The target is a beta-lactamase from Helicobacter sp. 16-1353: MKKIVLLLALSYAFLSAFTINEADIENYKRKCEAGNKDACYDLGSHYSNKLGLSTNDLETKQLKLKYFMRGCNDLREGRSCSSLGSHYGLVEKDKNKELEFYNKACDYNNSNSCRLLANIYESDANNASGKDKKELIRKSKQYNKKACNLGHKLACGDV

The starting design is a 64-residue minibinder: MKIFDFTPYPGFTESELLEVLAEFAEWAKEEREEDGITEPLTASEIHEGYEFHAVQFRLRKEKQ

The predicted pose of the binder on its target:
């Protein structure tokens, strides 16, 4: 009971830390457009949080994707690519695009995305048999090895 | 206006989002203590960590 109230308060404080003051938004936009990778990621995250507060706001979704796409495709920033993978996997339920953007994120040395790819391929292997299962296991181990080499400690145990 | 109508990922219940946050918080505490890190988490680290654990939670749900 007290633990649940504390967890709710902590979760609210953590999640609200993703928001940018509206007075600062235009400055972040200028920085992202000028090539600042952190500004692009912070803007994408800001609109992601606003989208979570609204169940169907096309303008906010377009802004989220705009700034993550600039970070990922234009600036080769792995976190932005990772957030695009998560968007397509969790929001759009589009596995092909989920994998596409996680692969880009992993190629840009985002260790978390390498680990997520490994876990996705392991999950797929559990539903496969024969040669397909063996290939999916091989891919999973390959991505765990890269995640481990990039510093994801838990992946080192699954190579 | 709902204080906890904050769901960046549709399809998660509030209870599920709290589980995701609890898992992230536990992981962050253990990793940071092991590495001796005492600085607060940045907003970017919070977003990235929460997102990672949300995807992991969904993968576990899909196995059930």
């Amino acid at each position: 009971m007290k633990k649940i109230v504390l967890l709710l308060a902590l979760s609210y404080a953590f999640l609200s830390a993703f928001t940018i003051n509206e007075a600062d938004i235009e400055n972040y936009k200028r920085k992202c457009e000028a090539g600042n990778k952190d500004a692009c990621y912070d803007l994408g995250s800001h609109y992601s949080n606003k989208l979570g507060l609204s169940t169907n706001d096309l303008e906010t979704k377009q802004l989220k994707l705009k700034y993550f796409m600039r970070g990922c495709n234009d600036l080769r920033e792995g976190r932005s690519c990772s957030s695009l993978g998560s968007h397509y996997g969790l929001v759009e339920k589009d596995k092909n695009k989920e994998l596409e953007f996680y692969n880009k994120a992993c190629d840009y040395n985002n260790s978390n995305s390498c680990r997520l790819l490994a876990n996705i391929y392991e999950s797929d292997a559990n539903n496969a048999s024969g040669k397909d299962k063996k290939e999916l296991i091989r891919k999973s181990k390959q991505y765990n090895k890269k995640a481990c080499n990039l510093g994801h400690k838990l992946a080192c145990g699954d190579v | 206006m709902k204080i906890f109508d904050f769901t960046p990922y549709p399809g998660f219940t509030e209870s599920e989002l709290l589980e995701v946050l609890a898992e992230f918080a536990e992981w962050a505490k253990e990793e940071r203590e092991e590495d001796g890190i005492t600085e607060p988490l940045t907003a970017s680290e919070i977003h990235e960590g929460y997102e990672f654990h949300a995807v992991q939670f969904r993968l576990r749900k899909e196995k059930q």

The site is mostly helical. The binder's second helix runs from target F18 and Y41, past target S83 and S86, to target L116 and I120. Its N-terminal loop reaches target G52, L90 and V91, while acidic side chains on its first helix pair with target K153. All structures and outcomes here come from computation, not from measurement.

## Step 1: E51Y

Here's my read on E51Y: probably a large loss in predicted affinity. Binder E51, on the second helix, hydrogen-bonds to target S83 and rests against target S86. With tyrosine, the binder cannot be placed reliably, perhaps because the ring is too bulky for this polar spot.

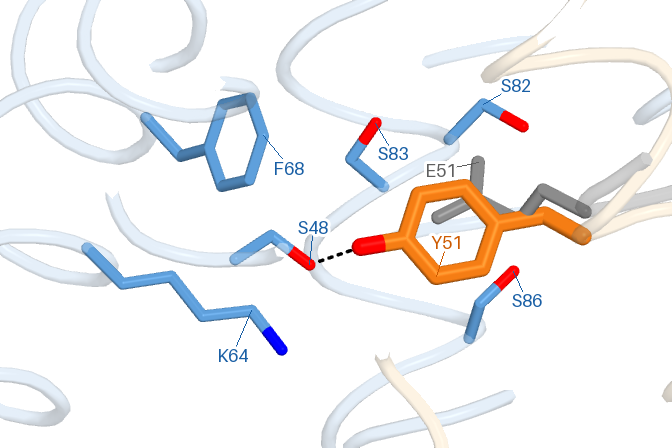
E51Y, with the old side chain gray, the new one orange, and target residues including S83 and S86 blue. Each close-up shows one of several predicted models, with close polar atoms joined by dashes; only those that persist from model to model count as bonds in the text.

## Step 2: A43T

For binding to the target, A43T is predicted to be inconsequential. Early in the second helix, either side chain lies against target A17, and the added hydroxyl finds no new partner. The binder keeps A43.

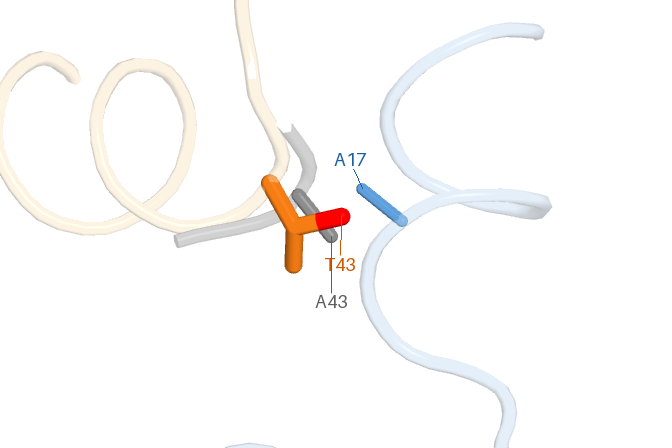
A43T beside target A17.

## Step 3: L59I and K63F

Were the binder to take on L59I and K63F, the expected result would be essentially unchanged binding. Near the end of the second helix, isoleucine meets target N119 and I120 as leucine does. Phenylalanine settles against target N126, which lysine only grazes, and binder V55 gains contacts, but the extra packing brings no clear benefit. Neither replacement is kept.

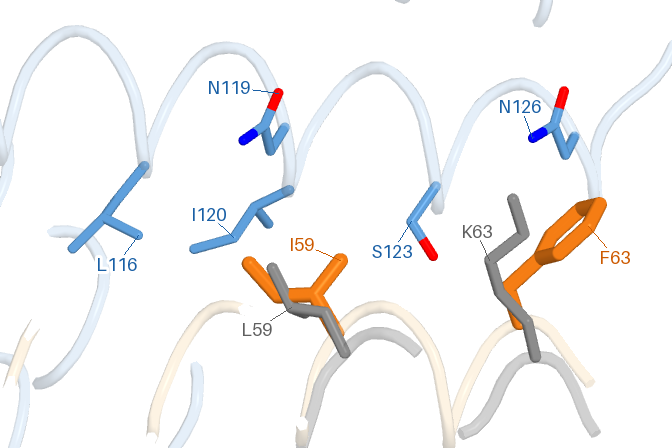
L59I and K63F with target N119, I120, S123 and N126.

## Step 4: E51L

The E51L variant loses predicted affinity and is dropped. Leucine still touches target S86 but cannot hydrogen-bond to target S83. Together with E51Y, this suggests that the serines suit a flexible, polar partner.

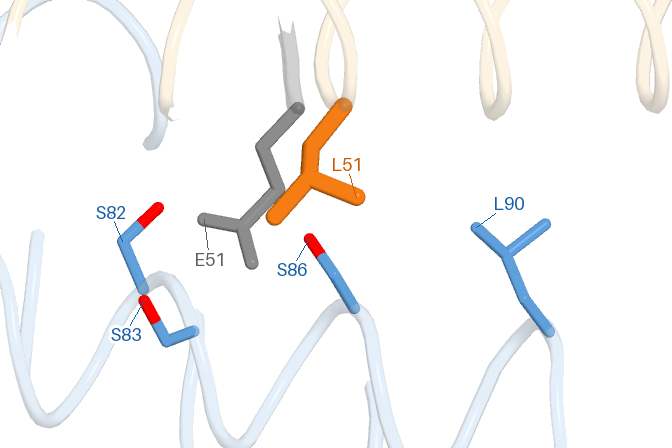
E51L among target S82, S83, S86 and L90.

## Step 5: W27Y

Swapped into the running best, W27Y boosts modelled binding. Tryptophan at this first-helix position has no consistent contact with the target, whereas tyrosine leans on target L154. The smaller ring probably fits more easily beside that hydrophobic side chain. W27Y is carried forward.

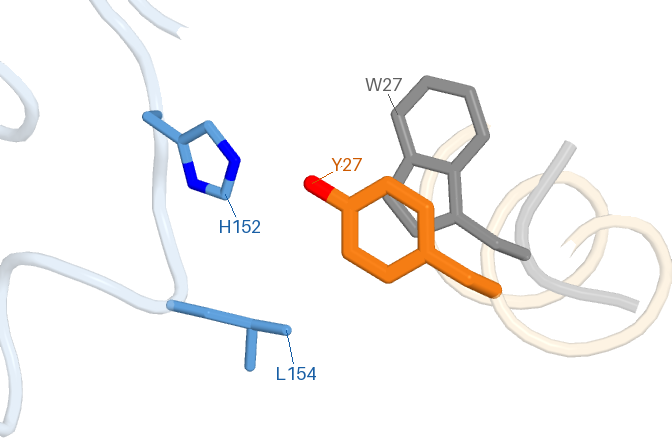
W27Y near target H152 and L154.

## Step 6: P10V and E48R

With P10V and E48R, the binder is expected to bind far less avidly than the running best. Beforehand, P10 in the binder's loop touches target V91, while E48 on its second helix lies against target R79 and hydrogen-bonds to target N110. The variant has no dependable placement and is discarded. Repulsion between the new arginine and target R79 is plausible, though losing the rigid proline may also matter.

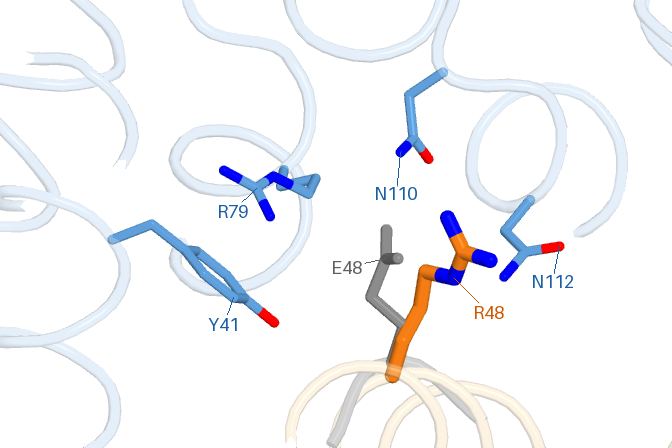
E48R laid onto the earlier design's pose, with target Y41, R79, N110 and N112.

## Step 7: L18Q

My read on L18Q: probably no real difference in predicted affinity. This first-helix leucine makes no lasting target contact, and glutamine only brushes target L7. The backbone hydrogen bond between binder T7 and target G52 disappears without evident cost. The binder keeps L18.

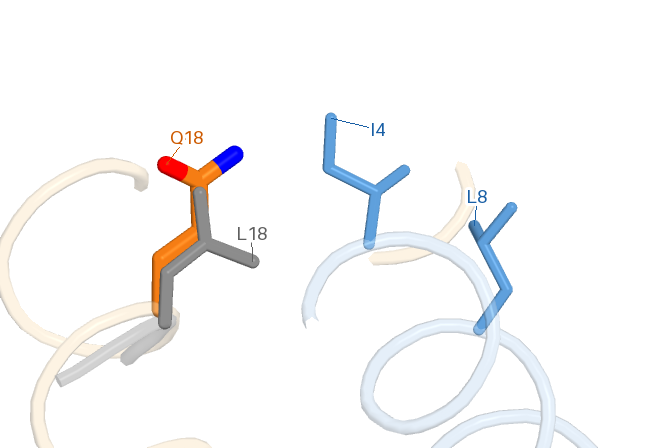
L18Q with target I4 and L8.

## Step 8: T7Y and E48D

For modelled binding, the pair T7Y and E48D is harmful. Binder position 7, in the loop, trades its backbone bond to target G52 for packing against target F14. Aspartate keeps the charge at position 48 but loses target R79 and N110, only skimming target Y41 and N112. It may be too short, although the two effects cannot be separated. Both replacements are dropped.

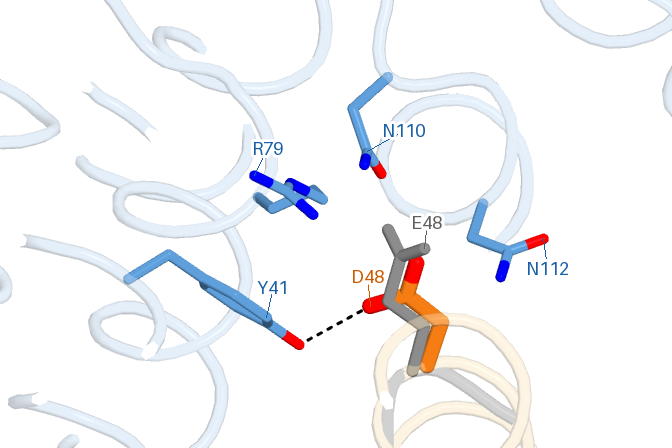
E48D with target Y41, R79, N110 and N112.

## Step 9: P8V and L59Y

Were the binder to adopt P8V and L59Y, the predicted result would be a large loss of binding. Tyrosine keeps target I120 and exchanges contact with target N119 for a hydrogen bond to target E98. Valine, like proline, hardly reaches target G52, but the surrounding binder loop loses contacts with target G52, L53 and L90. Those losses may outweigh the new bond, and either replacement could be responsible. Neither is kept.

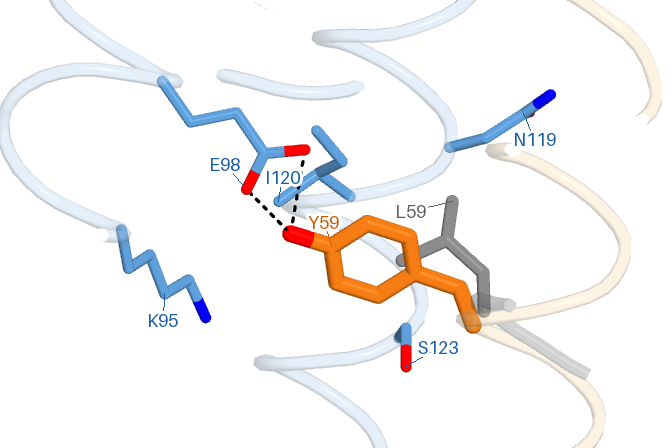
L59Y near target E98, N119 and I120.

## Step 10: T7P and K63Q

The variant with T7P and K63Q gains predicted affinity. Proline, which has no backbone NH, gives up the hydrogen bond to target G52. Glutamine packs against target S123 and hydrogen-bonds to it, where lysine only grazes target N126, and binder I46 picks up target A13. A stiffer loop, the new bond, or both could explain the gain. Both replacements join the running best.

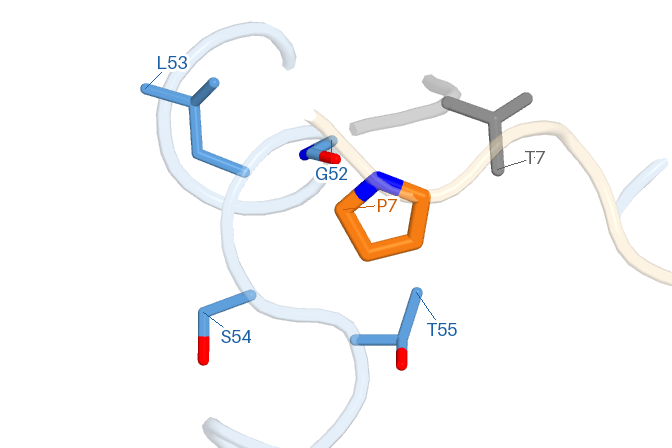
T7P beside target G52, L53, S54 and T55.

## Step 11: E51Y and F52W

Introduced into the running best, E51Y and F52W severely impair computed binding. Binder E51 normally bonds to target S83, while its neighbor F52 nestles against target N112, R115 and L116. With both enlarged, no trustworthy arrangement emerges, and the pair is dropped. E51Y alone does similar damage in step 1, so we learn little about tryptophan.

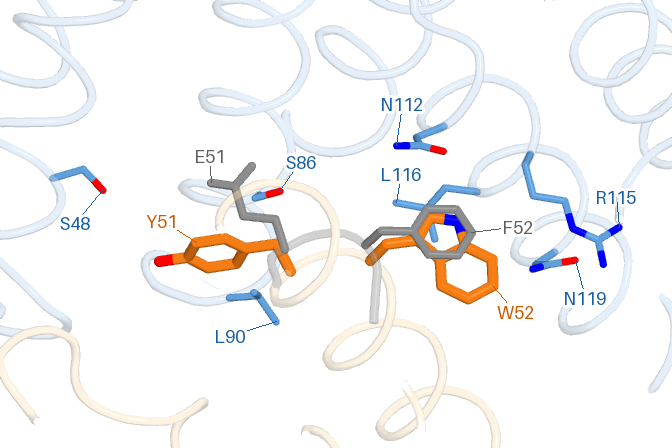
E51Y and F52W with target S86, N112, R115 and L116.

## Step 12: H47F

By prediction, the binder with H47F should bind less avidly than the running best. This second-helix histidine contacts target F18 and S45; phenylalanine keeps both and adds target Y41, S48 and F68. The contacts do not explain the loss, and histidine stays.

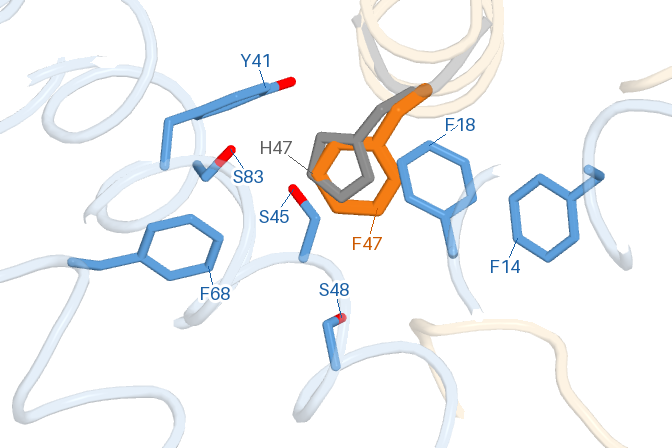
H47F among target F18, Y41, S45, S48 and F68.

## Step 13: E48K

Here's my read on E48K: probably a steep fall in computed affinity. Lysine remains against target R79 but loses the hydrogen bond to target N110, and binder F12, A43 and I46 also shed contacts. Placing a positive charge beside arginine is a likely cause, consistent with the variant containing E48R. Glutamate stays.

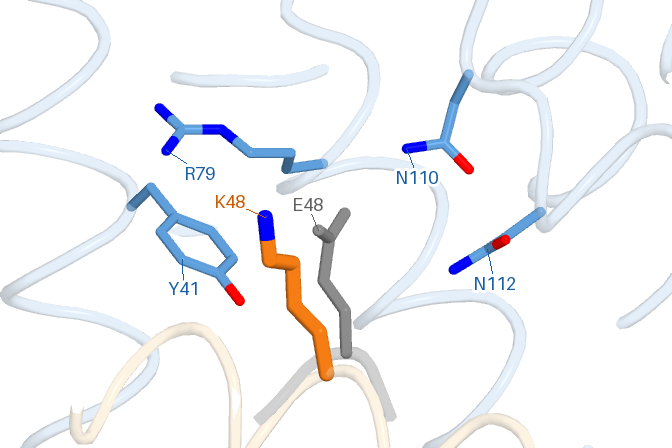
E48K with target Y41, R79, N110 and N112.

## Step 14: P8K

For binding to the target, P8K is predicted to be beneficial. This loop proline has no steady partner on the target, lysine merely brushes target G52, and binder I46 loses target A13. The contacts leave the gain unexplained. P8K is carried forward.

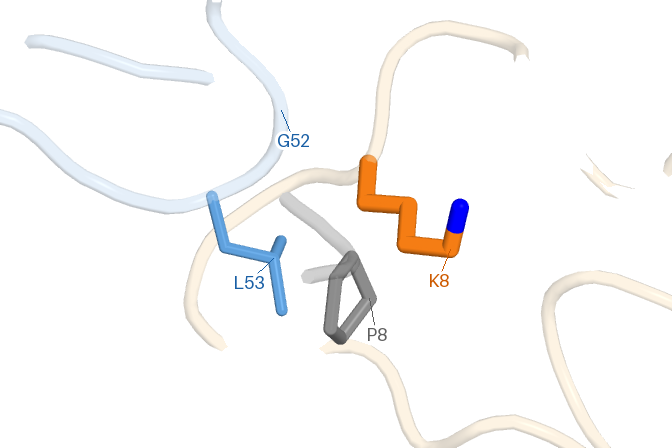
P8K near target G52 and L53.

## Step 15: F4Q and F52H

Were the binder to take on F4Q and F52H, modelled binding would stay about the same. Binder position 4, in the loop, swaps a faint contact with target L10 for equally faint ones with target G52 and L53. Histidine keeps target N112 and L116, loses target R115 and hydrogen-bonds to target S82. The binder shifts, its F6 and H47 gaining contacts as its R58 leaves target L90. Gains and losses may cancel, and neither replacement is kept.

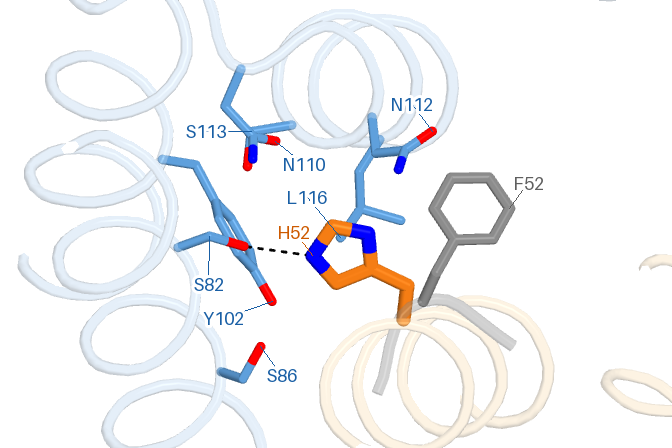
F52H with target S82, N112 and L116.

## Step 16: H47F

The H47F variant, now built on the design containing P8K, roughly keeps its predicted affinity. Here histidine touches target S45 and hydrogen-bonds to target N49. Phenylalanine forfeits that bond and lies against target Y41, S45, S48 and F68. The contacts do not show why the outcome differs from step 12, but the broader packing helps in neither case. Histidine stays.

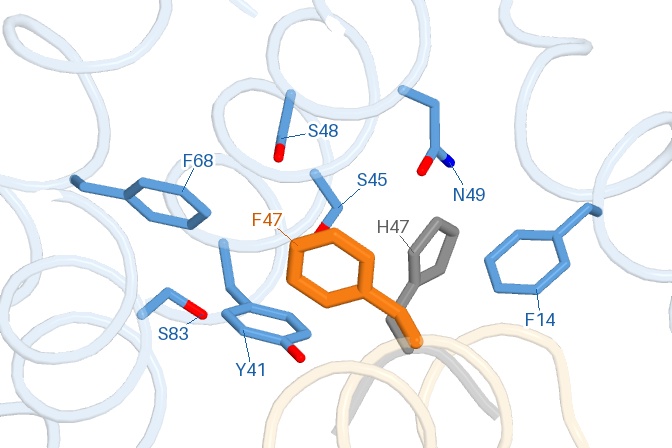
H47F among target Y41, S45, S48, N49 and F68.

## What this target wants

The best design carries T7P, P8K, W27Y and K63Q, and is predicted to bind far better than the start: MKIFDFPKYPGFTESELLEVLAEFAEYAKEEREEDGITEPLTASEIHEGYEFHAVQFRLRKEQQ

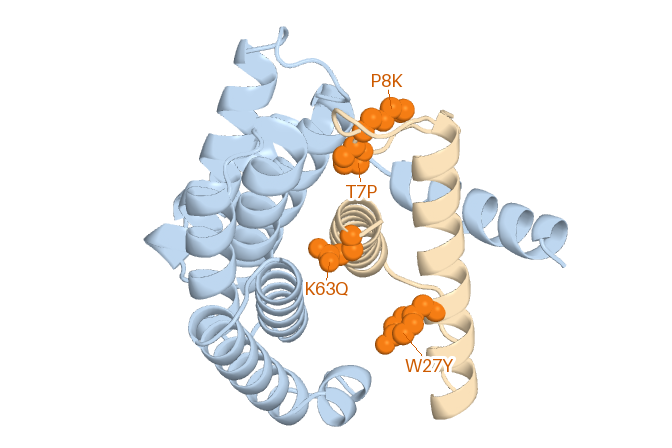
The final complex, with the target pale blue, the binder pale orange, and side chains that differ from the start as orange spheres.

The predictions most clearly favor keeping two glutamates on the binder's second helix: E48, which hydrogen-bonds to target N110 near the positive target R79, and E51, which bonds to target S83. They disfavor a positive charge at position 48 and leucine or tyrosine at 51. Aspartate at 48 and tyrosine at 59 are also suspect, though each appears only alongside another replacement.

Around this polar center, the modelled interface uses hydrophobic side chains. Binder F52, V55 and L59 cover target L116 and I120, while binder Y9, P10 and F12 cover target L90 and V91. Salt bridges join binder D35 to target K153 and binder R58 to target E98. At binder position 47, histidine is a safer choice than phenylalanine.

The predicted gains come at the binder's edges: tyrosine at 27 against target L154, lysine at 8, and proline at 7 together with a glutamine at 63 that hydrogen-bonds to target S123 and N126. Overall, the predictions favor preserving the polar center and refining its surroundings, without assuming that more contact means better binding.